# Mutating a minibinder against an Acidobacteriota DUF4440 protein

The target is a DUF4440 domain-containing protein from an Acidobacteriota bacterium.

Target sequence: MNTHEELLAALDAWKNAMISKDAAALDAVLHPDLAYSHSDAKHENKDDVISKASRPGGAQKIEFSNVVVRDYGNAGFVKADVDYTNRKDDVDSIAYLNVLHVFVKDNGAWRMVARQAVRRPH

Starting binder sequence: MASEEDREFLQSLTDDEAEILFQAFAPALKKDPNSKNLRKVLSDMADTVDNEEVKEMYSKMFS

Predicted structure:
């Protein structure tokens, strides 16, 4: 699998771990130094992301489009439009975002080390 | 060795994206100072960022 495909697989692994609320899967795909930034400028670290994902509701569906991948060997980026379906108090809502996902390859595994979201027109 | 595509991608990043990239990669470079790839991406960012405060942050990495 080439680096482009590996970065897309890492993004998919993060998506699946968020939806499944699987803390061990999240621990595996998230870098210890993760800086996770929301469209409202709220910042979270790895422990914050895992803690929130363990709560009821949360991410139901994460859909990528207009995907751009750039790699620097053991570092890489996936920037995409994201339709993020979230559930709170049994109510689903969709955030329409453009998101930069930043990865590093650490001991043979790609881990998300930064994520920055902004809202996009829809 | 910034290709045209790499420069275009980095130039497209917002100031907030450039800042979070620095927050992620600067500590990573400190833990792995011999990483050519991390050094290259941070150097390319220092060359491409227009915002002076963000550019100064990147540039201090290499002073």
């Amino acid at each position: 699998m080439n680096t482009h495909e590996e970065l897309l697989a890492a993004l998919d692994a993060w998506k699946n771990a968020m939806i499944s609320k699987d803390a061990a899967a999240l621990d595996a795909v998230l870098h210890p130094d993760l800086a996770y930034s929301h469209s409202d400028a709220k910042h979270e670290n790895k422990d914050d992301v895992i803690s929130k994902a363990s709560r009821p509701g949360g991410a139901q569906k994460i859909e990528f489009s207009n995907v751009v991948v750039r790699d620097y060997g053991n570092a890489g980026f996936v920037k995409a439009d994201v339709d993020y379906t979230n559930r709170k108090d049994d109510v689903d809502s969709i955030a329409y975002l453009n998101v930069l996902h930043v990865f590093v390859k650490d001991n043979g595994a790609w881990r998300m080390v930064a994520r920055q979201a902004v809202r996009r027109p829809h | 060795m910034a290709s045209e595509e790499d420069r275009e991608f980095l130039q497209s990043l917002t100031d907030d994206e450039a800042e979070i990239l620095f927050q992620a990669f600067a500590p990573a470079l400190k833990k792995d100072p011999n990483s050519k790839n991390l050094r290259k991406v941070l150097s390319d960012m220092a060359d491409t960022v227009d915002n002076e405060e963000v550019k100064e942050m990147y540039s201090k990495m290499f002073s």

Every structure described here, and every gain, loss or lack of change in binding, was computed rather than measured.

## 1. I20A/V41P

Predicted affinity was far lower for I20A/V41P than for the starting binder, the initial working design. In binder helix 2, I20 had rested against target A35, A114 and Q116, whereas alanine only grazed the last two. In helix 3, V41 had contacted target Y72 and F77, and proline kept only Y72. Both mutations gave up packing, and proline may also have strained the helix, so neither could be blamed alone.

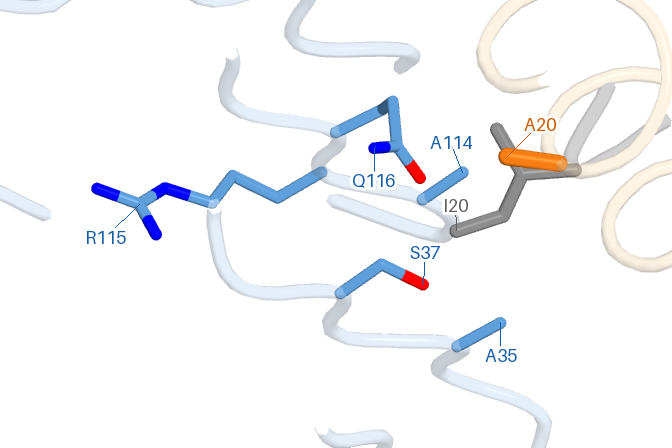
I20A near target A35, A114 and Q116, with the old side chain in gray, the new one in orange and target residues in blue. Throughout, dashed lines are the polar contacts of just the one model drawn; the text follows the consensus of the predictions, so the two can differ.

## 2. L21M

The L21M mutant ranked worse. Leucine in helix 2 had lain against target F77 and V102. Methionine kept both and reached target L100, while binder S35 gained a hydrogen bond to target N74. These contacts did not explain the decline, although a flexible methionine may cost more to hold in place than a branched leucine.

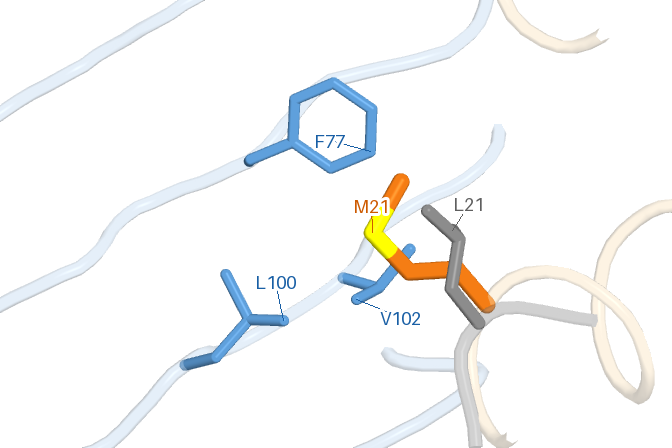
L21M with target F77, L100 and V102.

## 3. L13V

L13V weakened the modelled interaction. From the loop between binder helices 1 and 2, leucine had reached target L100, but valine made no lasting contact and was probably too short to span the gap. Binder L21 picked up L100 instead, and binder I20 lost target A114.

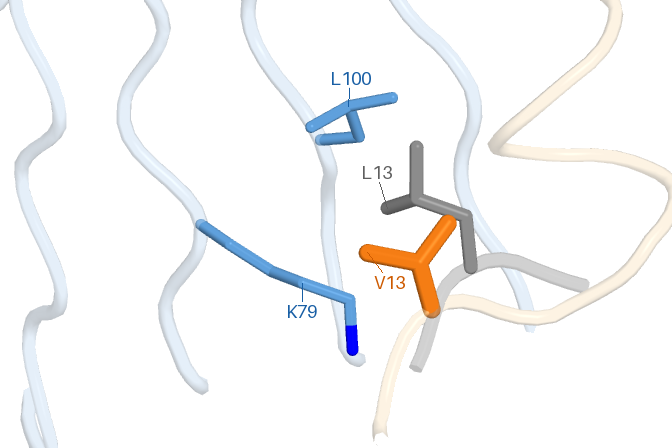
L13V with target K79 and L100.

## 4. S12A

S12A was predicted to be tolerated, ranking about level with the working design, and was not kept. This helix 1 serine had only brushed target K79, and alanine made no persistent contact. The hydroxyl apparently contributed little.

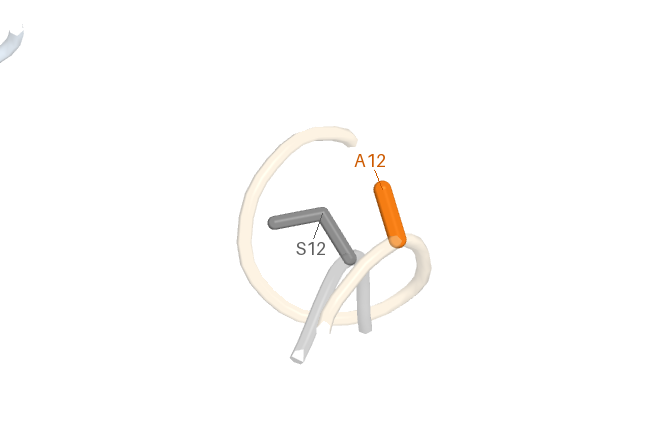
S12A, with no target residue near enough to be drawn.

## 5. D6K/I20Q

Together, D6K and I20Q were expected to reduce affinity. Binder D6 in helix 1 had formed a salt bridge with target R70; lysine instead hydrogen-bonded to the backbone of target D71 and leaned on Y72. Glutamine at position 20 exchanged isoleucine's packing for hydrogen bonds to target S37 and the A35 backbone. Binder L10 also gained target F77. The new contacts seemingly did not repay the lost charge pair and hydrophobic burial, though the two costs could not be separated.

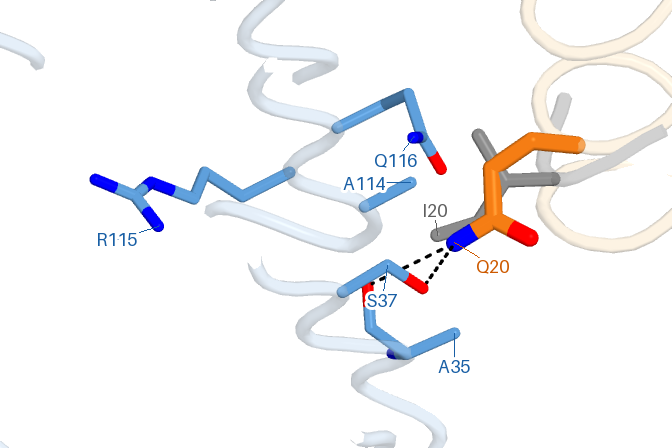
I20Q with target A35, S37, A114 and Q116.

## 6. D16Q/I20V

D16Q/I20V left predicted affinity essentially unchanged and was not carried forward. In helix 2, D16 had scarcely reached target Q116, whereas glutamine lay against it and formed a hydrogen bond. Valine at position 20 made only glancing contacts with target L100, V102, A114 and Q116, looser than those of isoleucine. A gain at one position may have offset a loss at the other, or both may have mattered little.

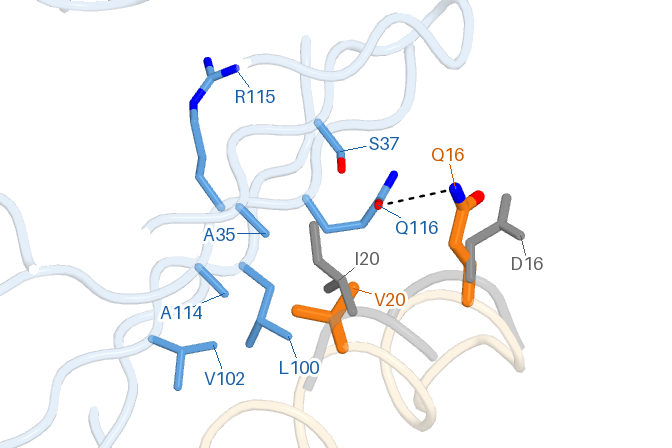
I20V and D16Q with target A35, L100, V102, A114 and Q116.

## 7. F25T

The modelled interaction got weaker with F25T. The phenylalanine in helix 2 had covered a hydrophobic patch of the target's strands, made of A75, F77, V102, V104 and V113. Threonine just skimmed V102. Binder L10 gained target F77 and binder N37 gained target G73, but a small, polar side chain was probably a poor partner for this greasy surface.

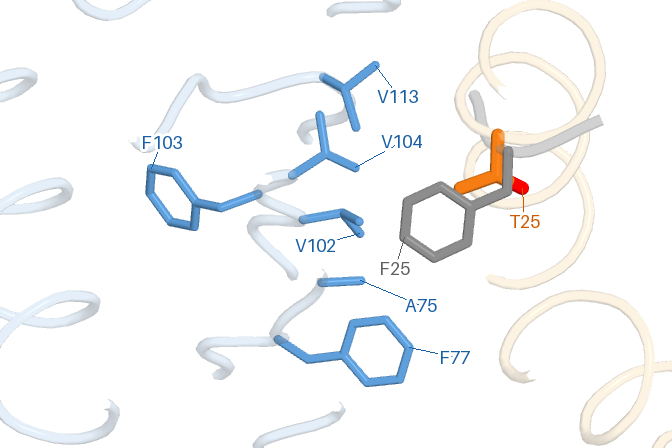
F25T with target A75, F77, V102, V104 and V113.

## 8. L13M

L13M ranked about the same, and the working design kept its leucine. Methionine contacted target F77 in place of L100, and binder L38 gained target A75. Set beside L13V, this suggested that the loop needed a side chain long enough to reach the target, with some freedom in where it landed.

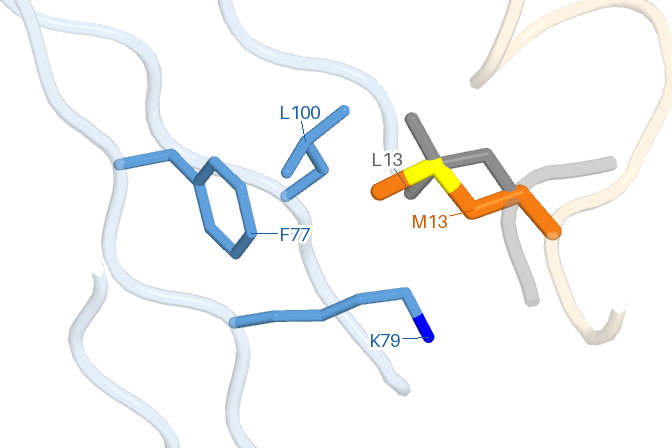
L13M with target F77, K79 and L100.

## 9. Q23D

Q23D was predicted to be damaging. Glutamine in helix 2 had touched target A35 only lightly, and aspartate made no stable contact, while binder L10 gained target F77. So small a change hardly accounted for the result. Aspartate's poor helix propensity or its added charge may have contributed.

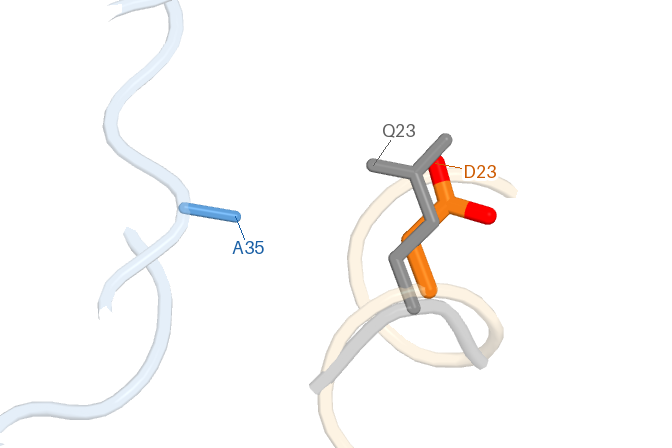
Q23D beside target A35.

## 10. L10I/V41N

Predicted affinity fell with L10I/V41N. In helix 1, isoleucine lost the faint contact L10 had made with target Y72. Asparagine at position 41 kept Y72 but lost target F77, as proline had. Elsewhere, binder L21 gained target L100, binder L38 gained A75, and binder I20 lost A114. A polar amide beside aromatic rings was a plausible cost, but neither mutation was tested alone.

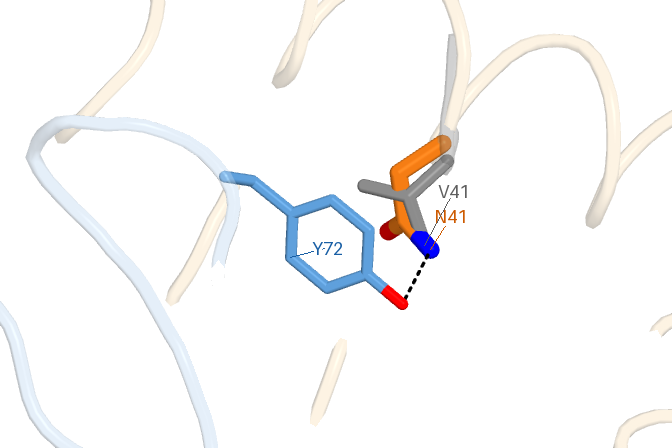
V41N near target Y72, with the old binder superimposed on the new pose.

## 11. E17F

E17F ranked far worse. The glutamate in helix 2 had made a salt bridge with target K79 while lying against target L100 and Q116. With phenylalanine, the binder could not be placed reliably, so no new contacts could be assigned. Losing the charge and introducing a bulky ring were both possible causes.

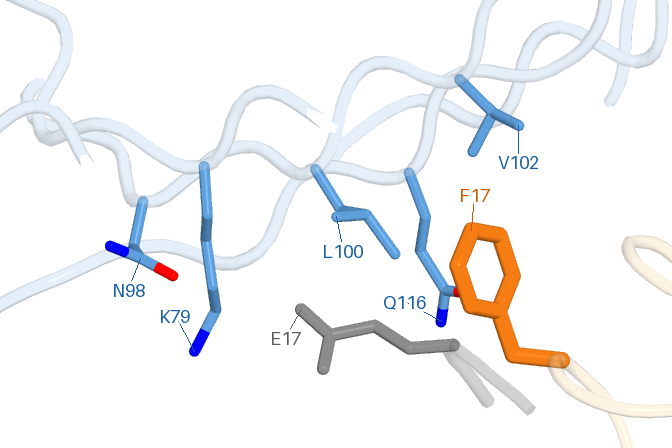
E17F with target K79, L100 and Q116.

## 12. N34G/N37K

N34G/N37K was expected to enhance affinity and became the working design. Neither residue at binder loop position 34 held a contact with the target. In helix 3, N37 had contacted target Y72 and N74, hydrogen-bonding to N74 and to the Y72 backbone; lysine kept only the packing against Y72. The backbone of binder A28 now hydrogen-bonded to N74, while binder I20 lost target Q116.

The contacts gave no clear reason for the gain. Glycine may have let the loop settle differently, and lysine brought a positive charge near target D71, but the credit belonged to the pair.

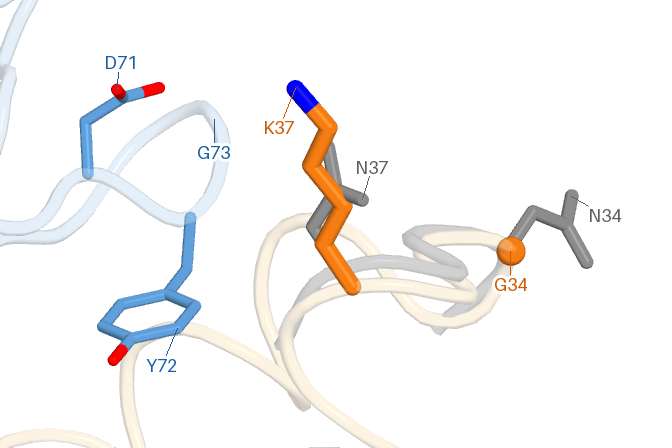
N37K and N34G with target D71, Y72 and G73, the old binder superimposed on the new pose.

## 13. E17Q

The modelled interaction became much weaker with E17Q. Glutamine lay against target L100 and Q116, and binder L21 gained L100, but the salt bridge to target K79 was gone. Because glutamine is nearly the same size and shape as glutamate, this pointed to the negative charge as the important feature.

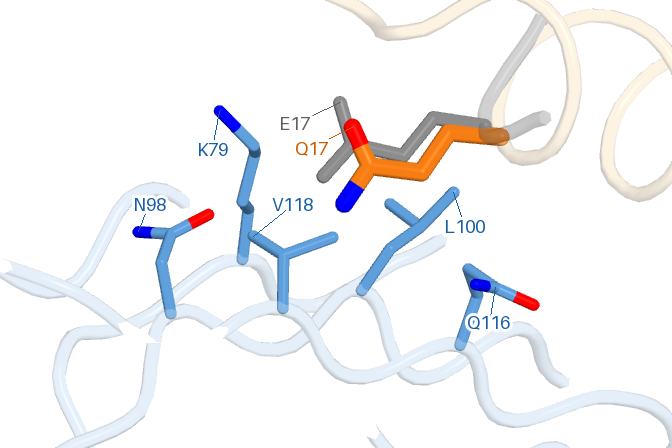
E17Q with target K79, L100 and Q116.

## 14. A28T/K31N

A28T/K31N, both in helix 2, was predicted to be severely damaging. Threonine rested against target N74 but lacked the backbone hydrogen bond that A28 had made to it. In the working design, binder K31 had formed a salt bridge with target D106, and the shorter, neutral asparagine found no partner. Binder I20 regained target Q116. Either lost polar interaction could have driven the decline.

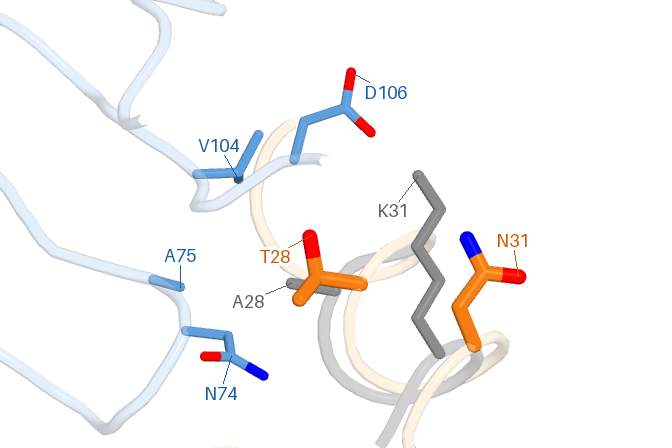
A28T and K31N with target N74, A75, V104 and D106.

## 15. L38F

Predicted affinity dropped sharply for L38F. Leucine in helix 3 had nestled against target Y72 and A75, whereas the mutant yielded no trustworthy binding geometry. The rigid ring may have been too large for that space, or may have disturbed the binder's own helix packing.

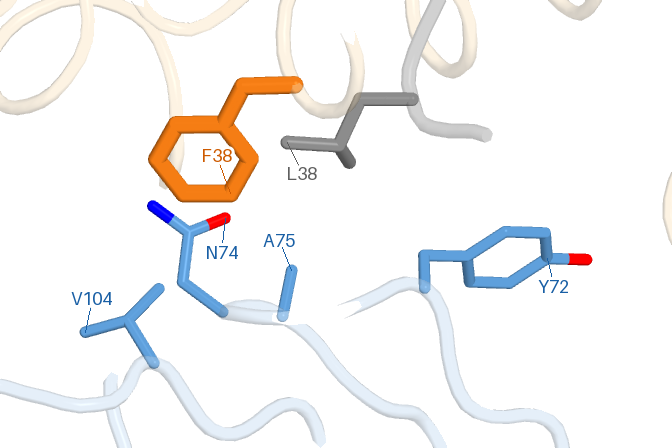
L38F with target Y72, N74, A75 and V104.

## 16. F9L

F9L ranked better and was added to the working design. Phenylalanine in helix 1 had contacted target V68, F77 and K79; leucine kept F77 and lay against target R70. The smaller side chain remained hydrophobic and perhaps fitted more comfortably between the long arginine and lysine side chains, though the contacts alone did not establish this.

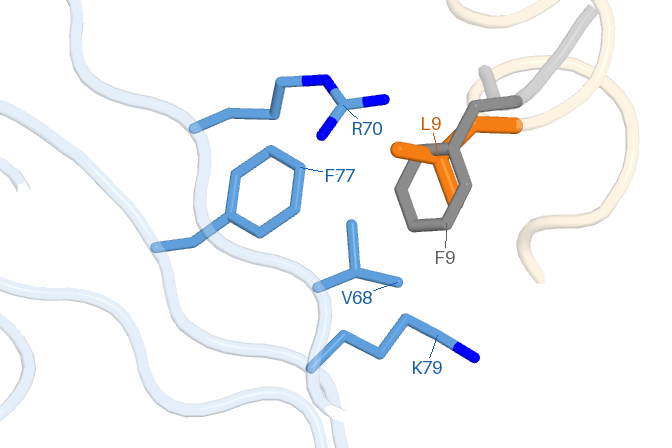
F9L with target V68, R70, F77 and K79.

## 17. F25L

F25L was predicted to be advantageous and was also kept. By this stage, F25 had been contacting target Y72, A75, G76, F77 and V102, and leucine retained only Y72. Farther along the interface, however, binder T14 and E17 gained target V118, and binder I20 regained Q116. Removing the ring may have let helix 2 seat more closely at its other end. Unlike the threonine tried in the starting binder, leucine still offered a sizeable nonpolar side chain.

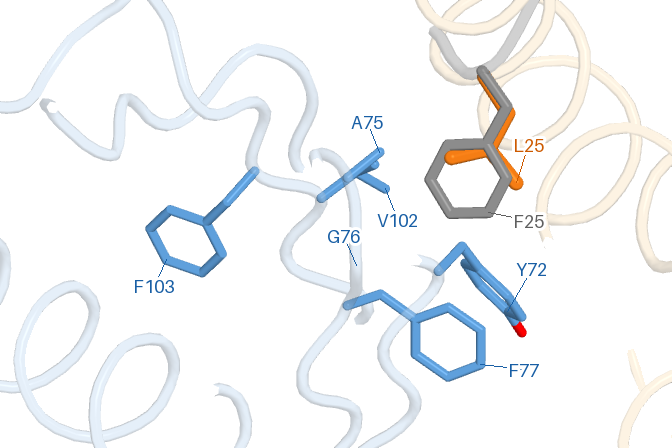
F25L with target Y72, A75, G76, F77 and V102.

## 18. E17D

E17D was expected to reduce affinity greatly. Aspartate kept target L100 but lost the salt bridge to K79 and the contacts with Q116 and V118. Binder T14 also lost V118, and binder I20 lost target A35. The charge was preserved, but a side chain one methylene shorter apparently could not deliver it to K79.

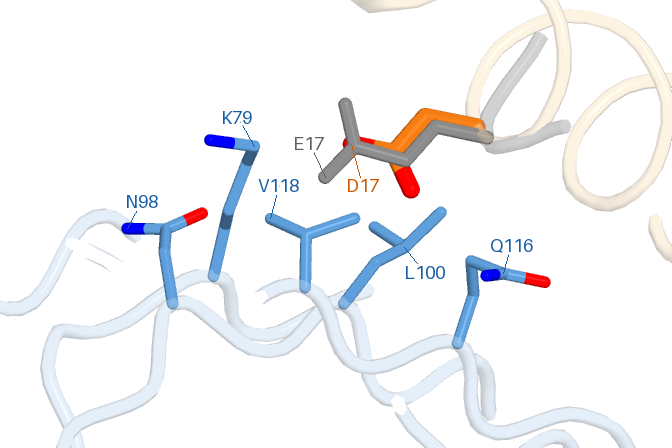
E17D with target K79, L100, Q116 and V118.

## 19. L9K

The L9K mutant ranked far worse. Leucine had contacted target R70 and F77, whereas lysine lay against V68 and R70 and left F77. Binder T14 and E17 lost target V118, and binder D16 lost Q116. Placing a positive charge near target R70 and K79, where a hydrophobic side chain had been, probably unsettled this end of the interface.

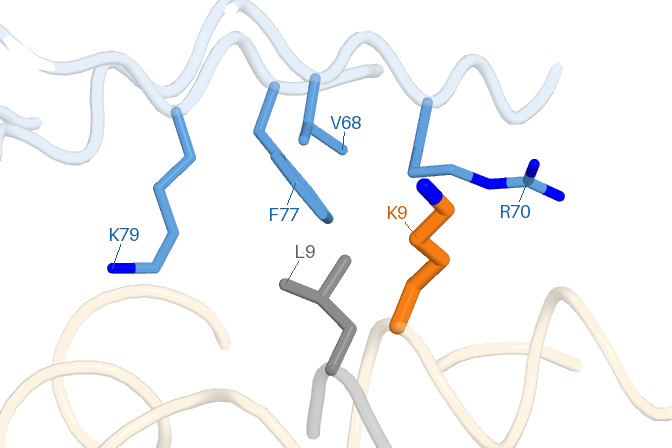
L9K with target V68, R70, F77 and K79.

## The final design

The best design was the one reached with mutant 17, carrying F9L/F25L/N34G/N37K. It ranked far better than the starting binder, and its interface was predicted with confidence.

Final binder sequence: MASEEDRELLQSLTDDEAEILFQALAPALKKDPGSKKLRKVLSDMADTVDNEEVKEMYSKMFS

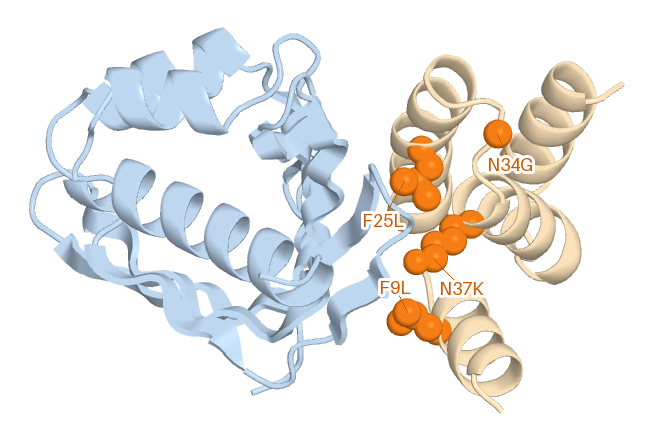
The whole final complex, with the target in pale blue, the binder in pale orange and side chains that differ from the start as orange spheres.

## What this target wants from a binder

The predictions favored a hydrophobic face laid across the target's strands, held by well-placed charges. The clearest requirement was glutamate at binder position 17, paired with target K79; neutral, shorter and aromatic replacements all lowered predicted affinity sharply. In the final model, binder D6 also paired with target R70, and binder K37 with target D71, although mutations at those positions were only tested in combination.

For packing, the models favored medium-sized aliphatic side chains on the binder: L9 against target R70 and F77, L21 against F77 and V102, and L25 and L38 against Y72. Leucine outranked phenylalanine at positions 9, 25 and 38, and methionine at 21. Position 13 accepted the reach of leucine or methionine. Binder I20, against target A35, A114 and Q116, and V41, against Y72, also seemed best left hydrophobic, on the weaker evidence of double mutants.

The predictions argued against lysine at binder position 9, valine at 13, aspartate at 23, threonine at 25, and the A28T/K31N pair. Extra contacts alone did not ensure a better rank: what the models favored was nonpolar side chains that fitted without excess bulk, and an acid long enough to reach target K79.